Engineer: The target is a carboxypeptidase-like regulatory domain-containing protein from Polyangium, possibly just one domain of it: MGKIRAAMVSLALVSIAPRAEAQDASLAGYVREAPSLRAVPAMTVRLLAPPGARQPEMLTLTNVQGQFRFSSLSPGSYMLEVLQGTHVVSREIVEVSGEATKDVIVRRVP

The starting binder is a nanobody: QVQLVESGGGLVQAGGSLRLSCAASGSLGKIYIMGWYRQAPGKQRELVAAITSDGIIAYADSVKGRFTLSRDNAKNTVYLQMNSLKPEDTAVYYCNVLRGGHYWGQGTQVTVSS

The two are predicted to dock like this:
Amino acid sequence: MGKIRAAMVSLALVSIAPRAEAQDASLAGYVREAPSLRAVPAMTVRLLAPPGARQPEMLTLTNVQGQFRFSSLSPGSYMLEVLQGTHVVSREIVEVSGEATKDVIVRRVP
Amino acid sequence: QVQLVESGGGLVQAGGSLRLSCAASGSLGKIYIMGWYRQAPGKQRELVAAITSDGIIAYADSVKGRFTLSRDNAKNTVYLQMNSLKPEDTAVYYCNVLRGGHYWGQGTQVTVSS
Repeated sequence: MGKIRAAMVSLALVSIAPRAEAQDASLAGYVREAPSLRAVPAMTVRLLAPPGARQPEMLTLTNVQGQFRFSSLSPGSYMLEVLQGTHVVSREIVEVSGEATKDVIVRRVP
Repeated sequence: QVQLVESGGGLVQAGGSLRLSCAASGSLGKIYIMGWYRQAPGKQRELVAAITSDGIIAYADSVKGRFTLSRDNAKNTVYLQMNSLKPEDTAVYYCNVLRGGHYWGQGTQVTVSS
């Protein structure tokens, strides 16, 4: 008799609560240029969320150390783009869960 | 749609200063990057300075320490204070908003004579 209740409770709990409150994930990293691996400041970094996400696009800029950070993310697969001016110079799928990190190597073009 | 109105360009001697302004009209939404690009004759348009909607500012290396970007939150307006101008800063300066895609101003000429 208790086993039937446990089965129904586990189904309901899995579908509702944990995913709605898991927007504490983050993605951070560095942008460096090949071949020197020197930090690249002032690059636009765009993060595209999975379809149906509340915020489909997030934007930031690299600092003087080439660092970028996105906070308050739901776990999932994101497209990470780095732009030099208006040109996309890197595009990668990044899995985000918890505090994810991703370093990006770009080839800057004049 | 977003419309951008620039002002403040002109002719100045090397070592001088100019202040550009750009007012955005229309809806910027909550997530955008706004700033300035420049294009000299025969060159590609390059980023000068930009600010994110949450206040992160970045500068191109060639202008860092000489140019200052600021924003008036109430007016959706950005200002580029350009100090210690050099002939190499001569270009058409374009205001830009990135939000889904790029929105551009008409451009304002900055000419720095030696």

How does it sit?

Analyst: All structures and outcomes here are computed predictions and may not reflect real binding. Numbering is sequential along each chain, not an antibody scheme. The binder's Ile31, Ile33, Thr52, Ala58 and Leu98 gather around a target strand carrying Leu59 and Leu61. In CDR3, Gly100 makes a backbone hydrogen bond to target Glu57, while His102 joins framework Trp104 against target Thr86.

Engineer: How would predicted binding shift with p.Ile33Phe + p.Ile56Asn?

Analyst: It would likely weaken sharply. Ile33 in CDR1 rests on target Leu59 and Leu61, and Ile56 in CDR2 grazes target Thr60 and Leu61. The variant has no reliable docked position, and either substitution could be responsible.

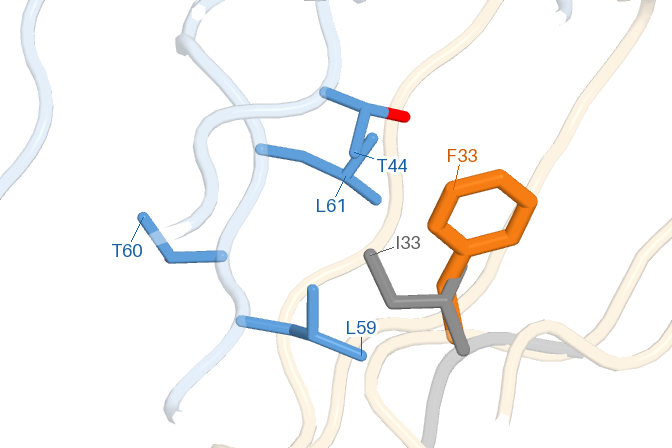
The p.Ile33Phe substitution, overlaid on the earlier pose near target Leu59 and Leu61, with the old side chain gray, the new one orange and target residues blue. Dashes in these pictures mark polar contacts in a single prediction; a bond that most other predictions lack is treated as absent in the text.

Engineer: Should p.Ala50Tyr + p.Ala58Met go into affinity maturation?

Analyst: No, the pair is predicted to undermine binding badly. In CDR2, Ala50 brushes target Leu61, and Ala58 meets target Ala42 and Leu61. With both enlarged, no convincing complex emerges, perhaps because space is tight.

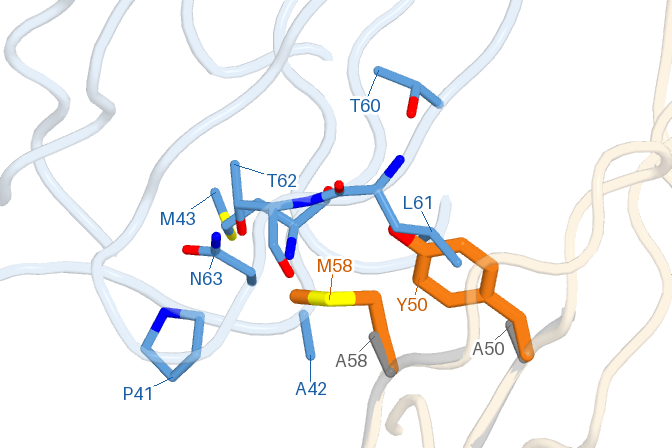
The p.Ala50Tyr + p.Ala58Met pair, overlaid on the earlier pose near target Ala42 and Leu61.

Engineer: Is p.Ile33Thr predicted to bind more strongly?

Analyst: No, far more weakly. The binder can no longer be placed reliably. Threonine keeps isoleucine's branching but is smaller and polar, probably a poor cover for target Leu59 and Leu61.

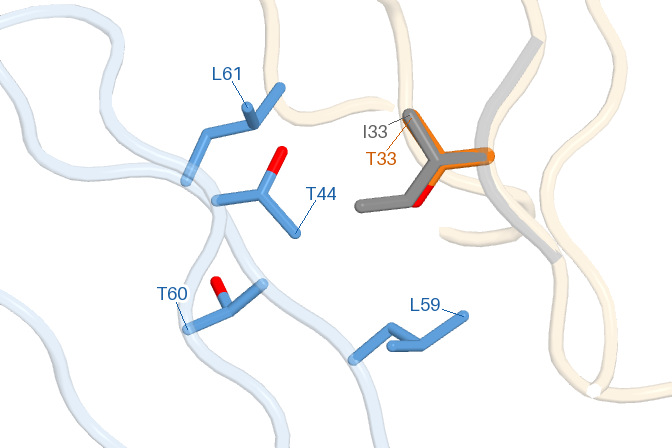
The p.Ile33Thr substitution, overlaid on the earlier pose near target Leu59 and Leu61.

Engineer: What would p.Leu98Gln do?

Analyst: Binding would probably fall steeply. Leu98 in CDR3 lies against target Leu59, and with glutamine the docking becomes uncertain. A polar amide is plausibly costly to bury against a leucine.

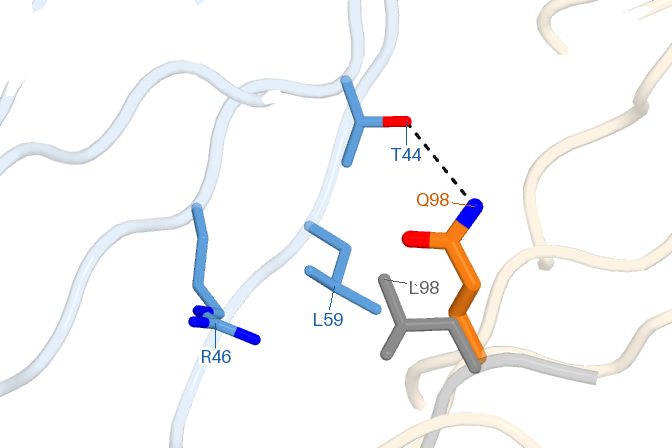
The p.Leu98Gln substitution, with target Thr44, Arg46 and Leu59.

Engineer: Is p.His102Phe worth including?

Analyst: Yes, it is predicted to boost binding and becomes the current lead. Histidine contacts target Thr86; phenylalanine keeps that contact and also reaches target Leu83. The nonpolar ring likely suits that leucine better.

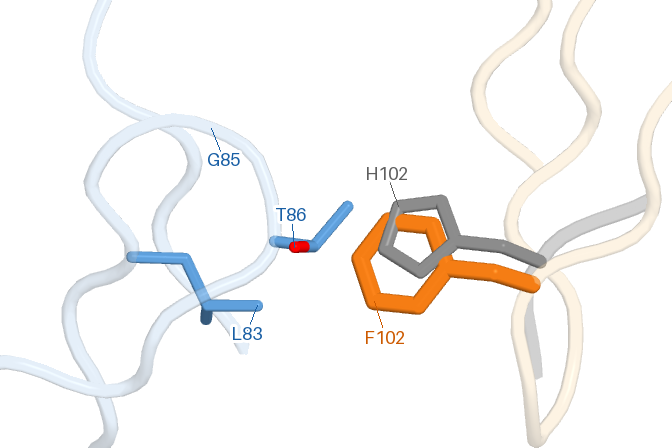
The p.His102Phe substitution, with target Leu83, Gly85 and Thr86.

Engineer: Is adding p.Leu98Ser expected to give a stronger binder?

Analyst: No, a much weaker one. The model finds no dependable arrangement. Serine is short and polar, so it presumably forfeits leucine's hydrophobic contact with target Leu59.

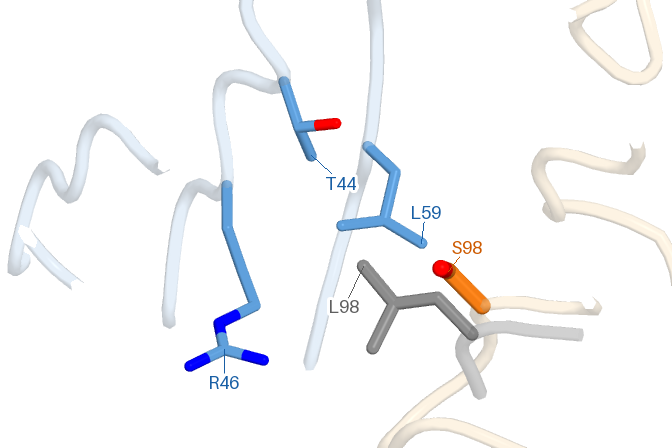
The p.Leu98Ser substitution, with target Thr44, Arg46 and Leu59.

Engineer: How would binding respond to p.Ile33Leu?

Analyst: It would likely weaken greatly. Leucine matches isoleucine in size and greasiness, yet the docking becomes unreliable. That suggests shape matters beside target Leu59 and Leu61, down to where the side chain branches.

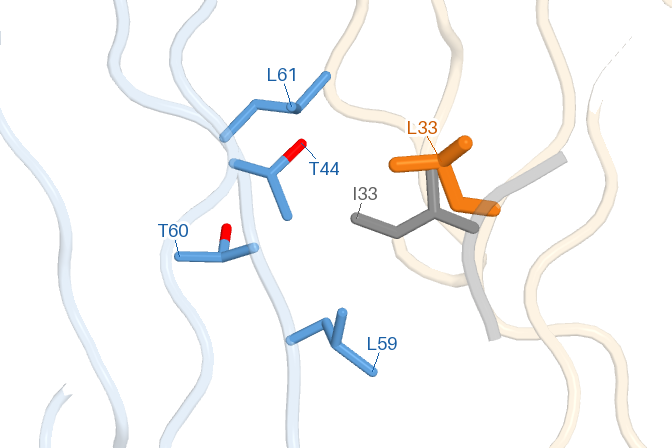
The p.Ile33Leu substitution, with target Leu59 and Leu61.

Engineer: Should p.Ile31His go in?

Analyst: Yes, predicted binding improves, and it joins p.His102Phe in the current lead. Ile31 in CDR1 touches target Gln55, Met58 and Leu59. Histidine keeps Met58 but trades the others for Pro56 and Glu57. A flat, polar ring may fit that loop better, though no hydrogen bond appears for it.

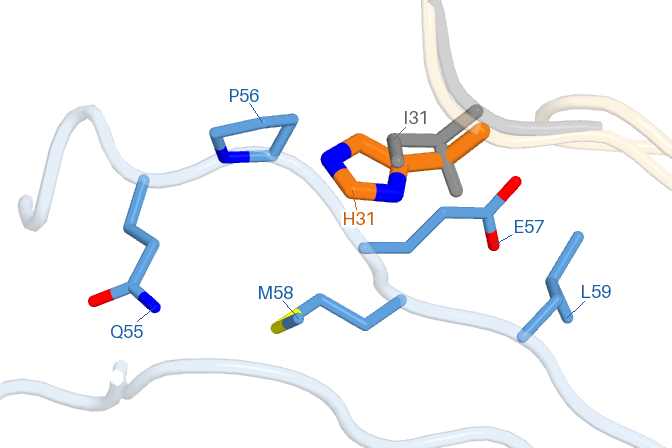
The p.Ile31His substitution, with target Pro56, Glu57 and Met58.

Engineer: Does the model expect tighter binding from p.Ile51Trp + p.Thr52Trp?

Analyst: No, it expects far weaker binding. In CDR2, Ile51 only skims target Leu61, while Thr52 sits against target Thr60 and Leu61. No trustworthy pose remains. The large rings may crowd the strand or distort CDR2, and their effects can't be separated.

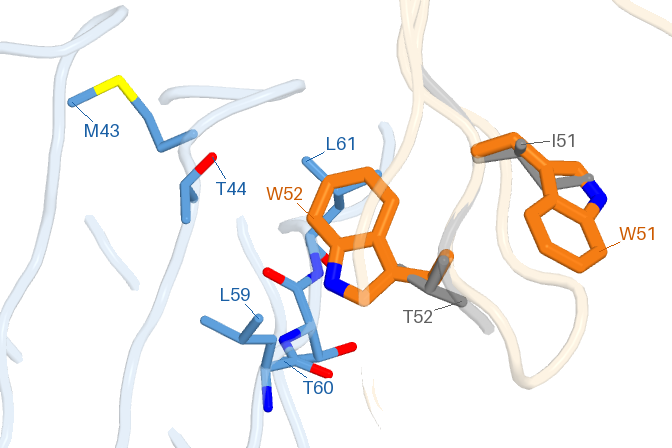
The p.Ile51Trp + p.Thr52Trp pair, overlaid on the earlier pose near target Thr60 and Leu61.

Engineer: What happens with p.Ile56Tyr?

Analyst: Binding would probably drop substantially. Where isoleucine grazes target Thr60 and Leu61, tyrosine settles against Leu61 and Asn63. The binder's Ile33 also shifts, gaining target Thr60 and losing a contact the current lead has with target Thr44. These contacts don't clearly explain so large a drop.

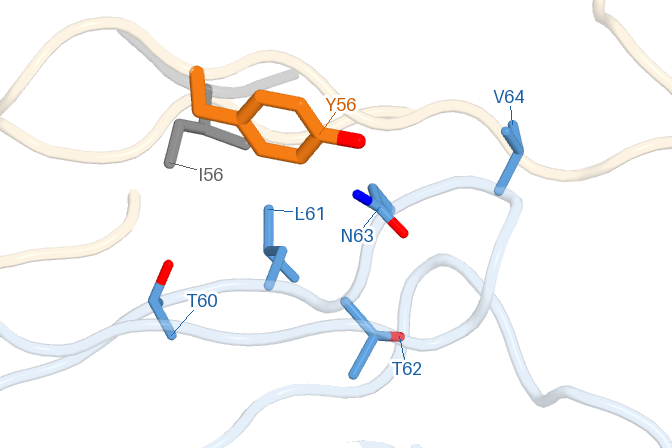
The p.Ile56Tyr substitution, with target Thr60, Leu61 and Asn63.

Engineer: Does p.Thr52Ser + p.Gly100Arg belong in the maturation round?

Analyst: Yes, the predicted gain is large, and both enter the current lead. Ser52 keeps threonine's contacts with target Thr60 and Leu61, and Arg100 keeps glycine's backbone hydrogen bond to target Glu57. The new contacts come from other binder residues: Ile33 meets target Thr60, Asp54 hydrogen-bonds to it, and Ile56 settles onto target Leu61. Losing a methyl group may let CDR2 sit closer, or arginine may steady CDR3, but neither substitution can be credited alone.

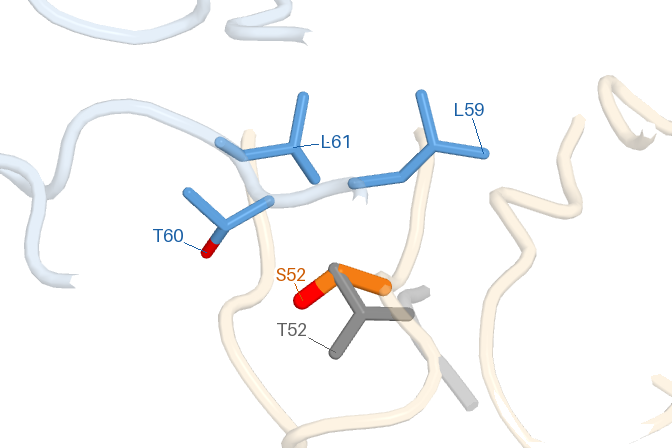
The p.Thr52Ser substitution, with target Leu59, Thr60 and Leu61.

Engineer: Is p.Ile56Trp predicted to bind more strongly than that lead?

Analyst: No, much more weakly. Ile56 now contacts target Leu61 and Asn63; tryptophan keeps Asn63 but exchanges Leu61 for Thr62. Tyrosine also fares badly while retaining Leu61, so aromatic bulk may be the shared problem.

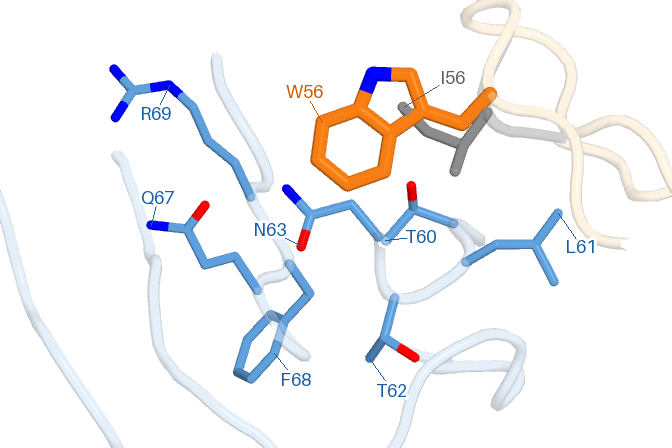
The p.Ile56Trp substitution, with target Leu61, Thr62 and Asn63.

Engineer: How would p.Ser52His + p.Arg99Tyr change things?

Analyst: Binding would likely suffer heavily. Ser52 nestles against target Thr60 and Leu61, while Arg99 in CDR3 is in marginal contact with target Glu57. The variant has no credible docked position. Crowding at 52 would fit the earlier tryptophan pair too, but losing a positive charge near Glu57 could also matter.

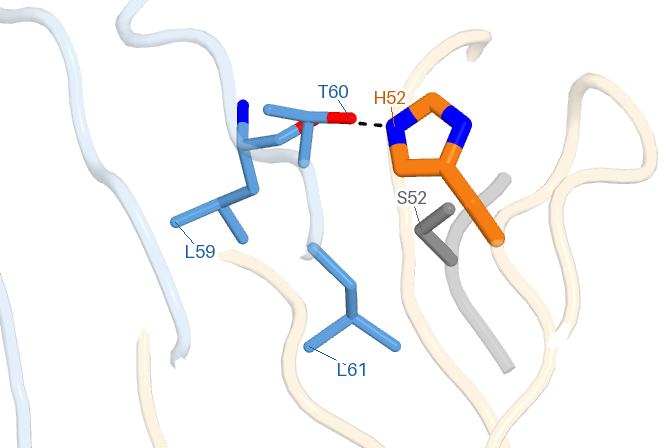
The p.Ser52His substitution, with target Leu59, Thr60 and Leu61.

Engineer: Should p.Ile33Phe go in by itself?

Analyst: No, it is predicted to damage binding severely. Ile33 now fits among target Thr44, Leu59, Thr60 and Leu61, and phenylalanine leaves the placement unresolved. Together with threonine and leucine, this points to a site that selects isoleucine's particular shape.

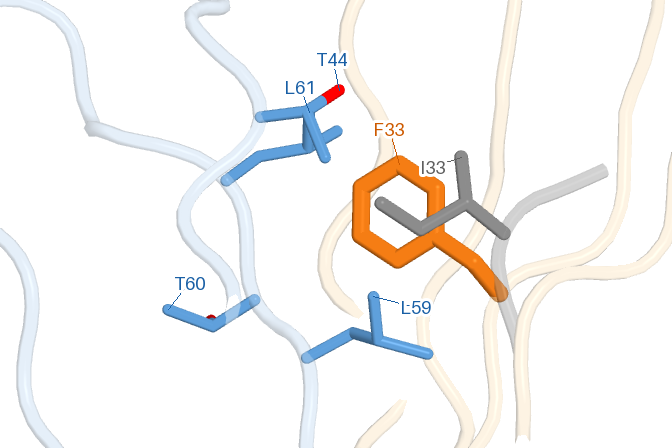
The p.Ile33Phe substitution, with target Thr44, Leu59, Thr60 and Leu61.

Engineer: Is p.Phe102Tyr expected to bind better?

Analyst: No, it is expected to bind more weakly. Tyrosine keeps target Thr86 but loses Leu83, echoing the original histidine. The added hydroxyl may keep the ring from settling against that leucine.

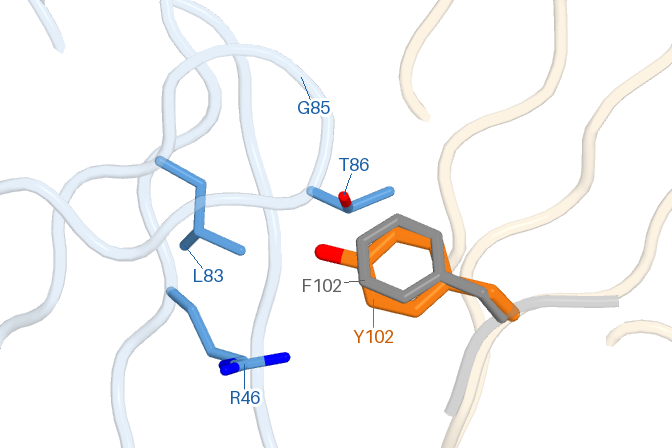
The p.Phe102Tyr substitution, with target Leu83 and Thr86.

Engineer: How would binding shift with p.Leu98Ile?

Analyst: It would likely weaken. Both side chains touch target Leu59, so the contacts don't explain the difference. Branching closer to the backbone may give a poorer fit.

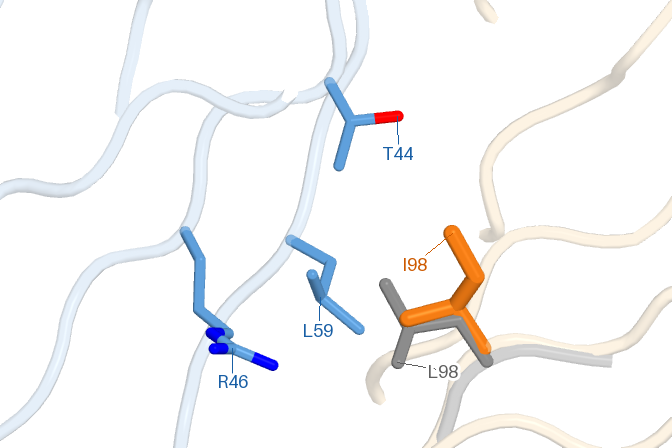
The p.Leu98Ile substitution, with target Thr44, Arg46 and Leu59.

Engineer: Should p.Leu98Met be included?

Analyst: No, it lowers predicted binding. Methionine keeps target Leu59 and also reaches Thr44, Arg46 and Leu83, so a wider reach doesn't ensure a gain. Its flexibility may cost more than those contacts return. Still, both hydrophobic replacements retain a docked position, unlike glutamine and serine.

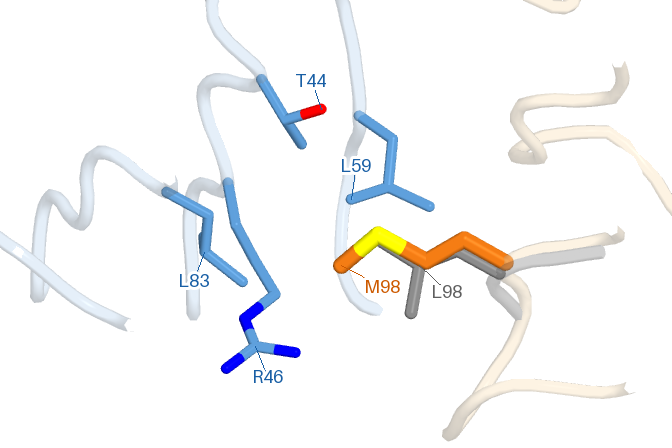
The p.Leu98Met substitution, with target Thr44, Arg46, Leu59 and Leu83.

Engineer: Which design comes out best overall?

Analyst: The one carrying p.Ile31His + p.Thr52Ser + p.Gly100Arg + p.His102Phe. It is predicted to bind far better than the start, with a confidently modelled interface.

Its sequence is: QVQLVESGGGLVQAGGSLRLSCAASGSLGKHYIMGWYRQAPGKQRELVAAISSDGIIAYADSVKGRFTLSRDNAKNTVYLQMNSLKPEDTAVYYCNVLRRGFYWGQGTQVTVSS

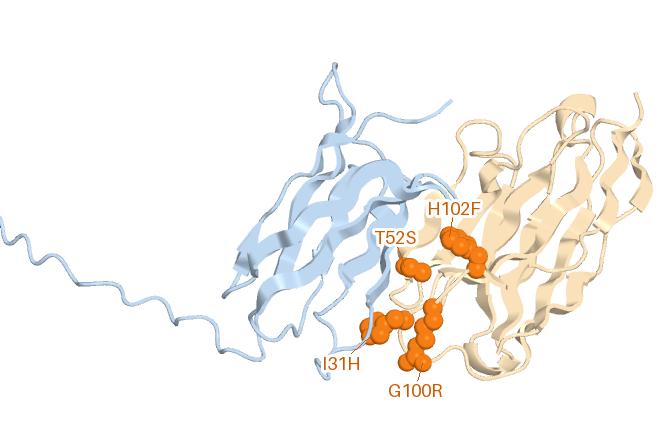
The whole final complex, with the target pale blue, the binder pale orange and side chains that differ from the start as orange spheres.

Engineer: What does this target want from a binder?

Analyst: The predictions favor closely fitted, mostly hydrophobic cover over the target's Leu59 to Leu61 strand. On the binder, that means isoleucine at 33, leucine at 98 and isoleucine rather than a large aromatic at 56, with Asp54 hydrogen-bonding to target Thr60. They also favor histidine at 31 by the target's Pro56 and Glu57, and phenylalanine at 102 bridging target Leu83 and Thr86, with framework Tyr37 and Trp104 also against Thr86. Ser52 and Arg100 are supported as a pair.

They argue against polar side chains at 33 and 98, even conservative swaps at either position, and a hydroxyl on the ring at 102. Added bulk at 50, 51, 52 and 58 also looks risky, although that evidence comes only from paired substitutions.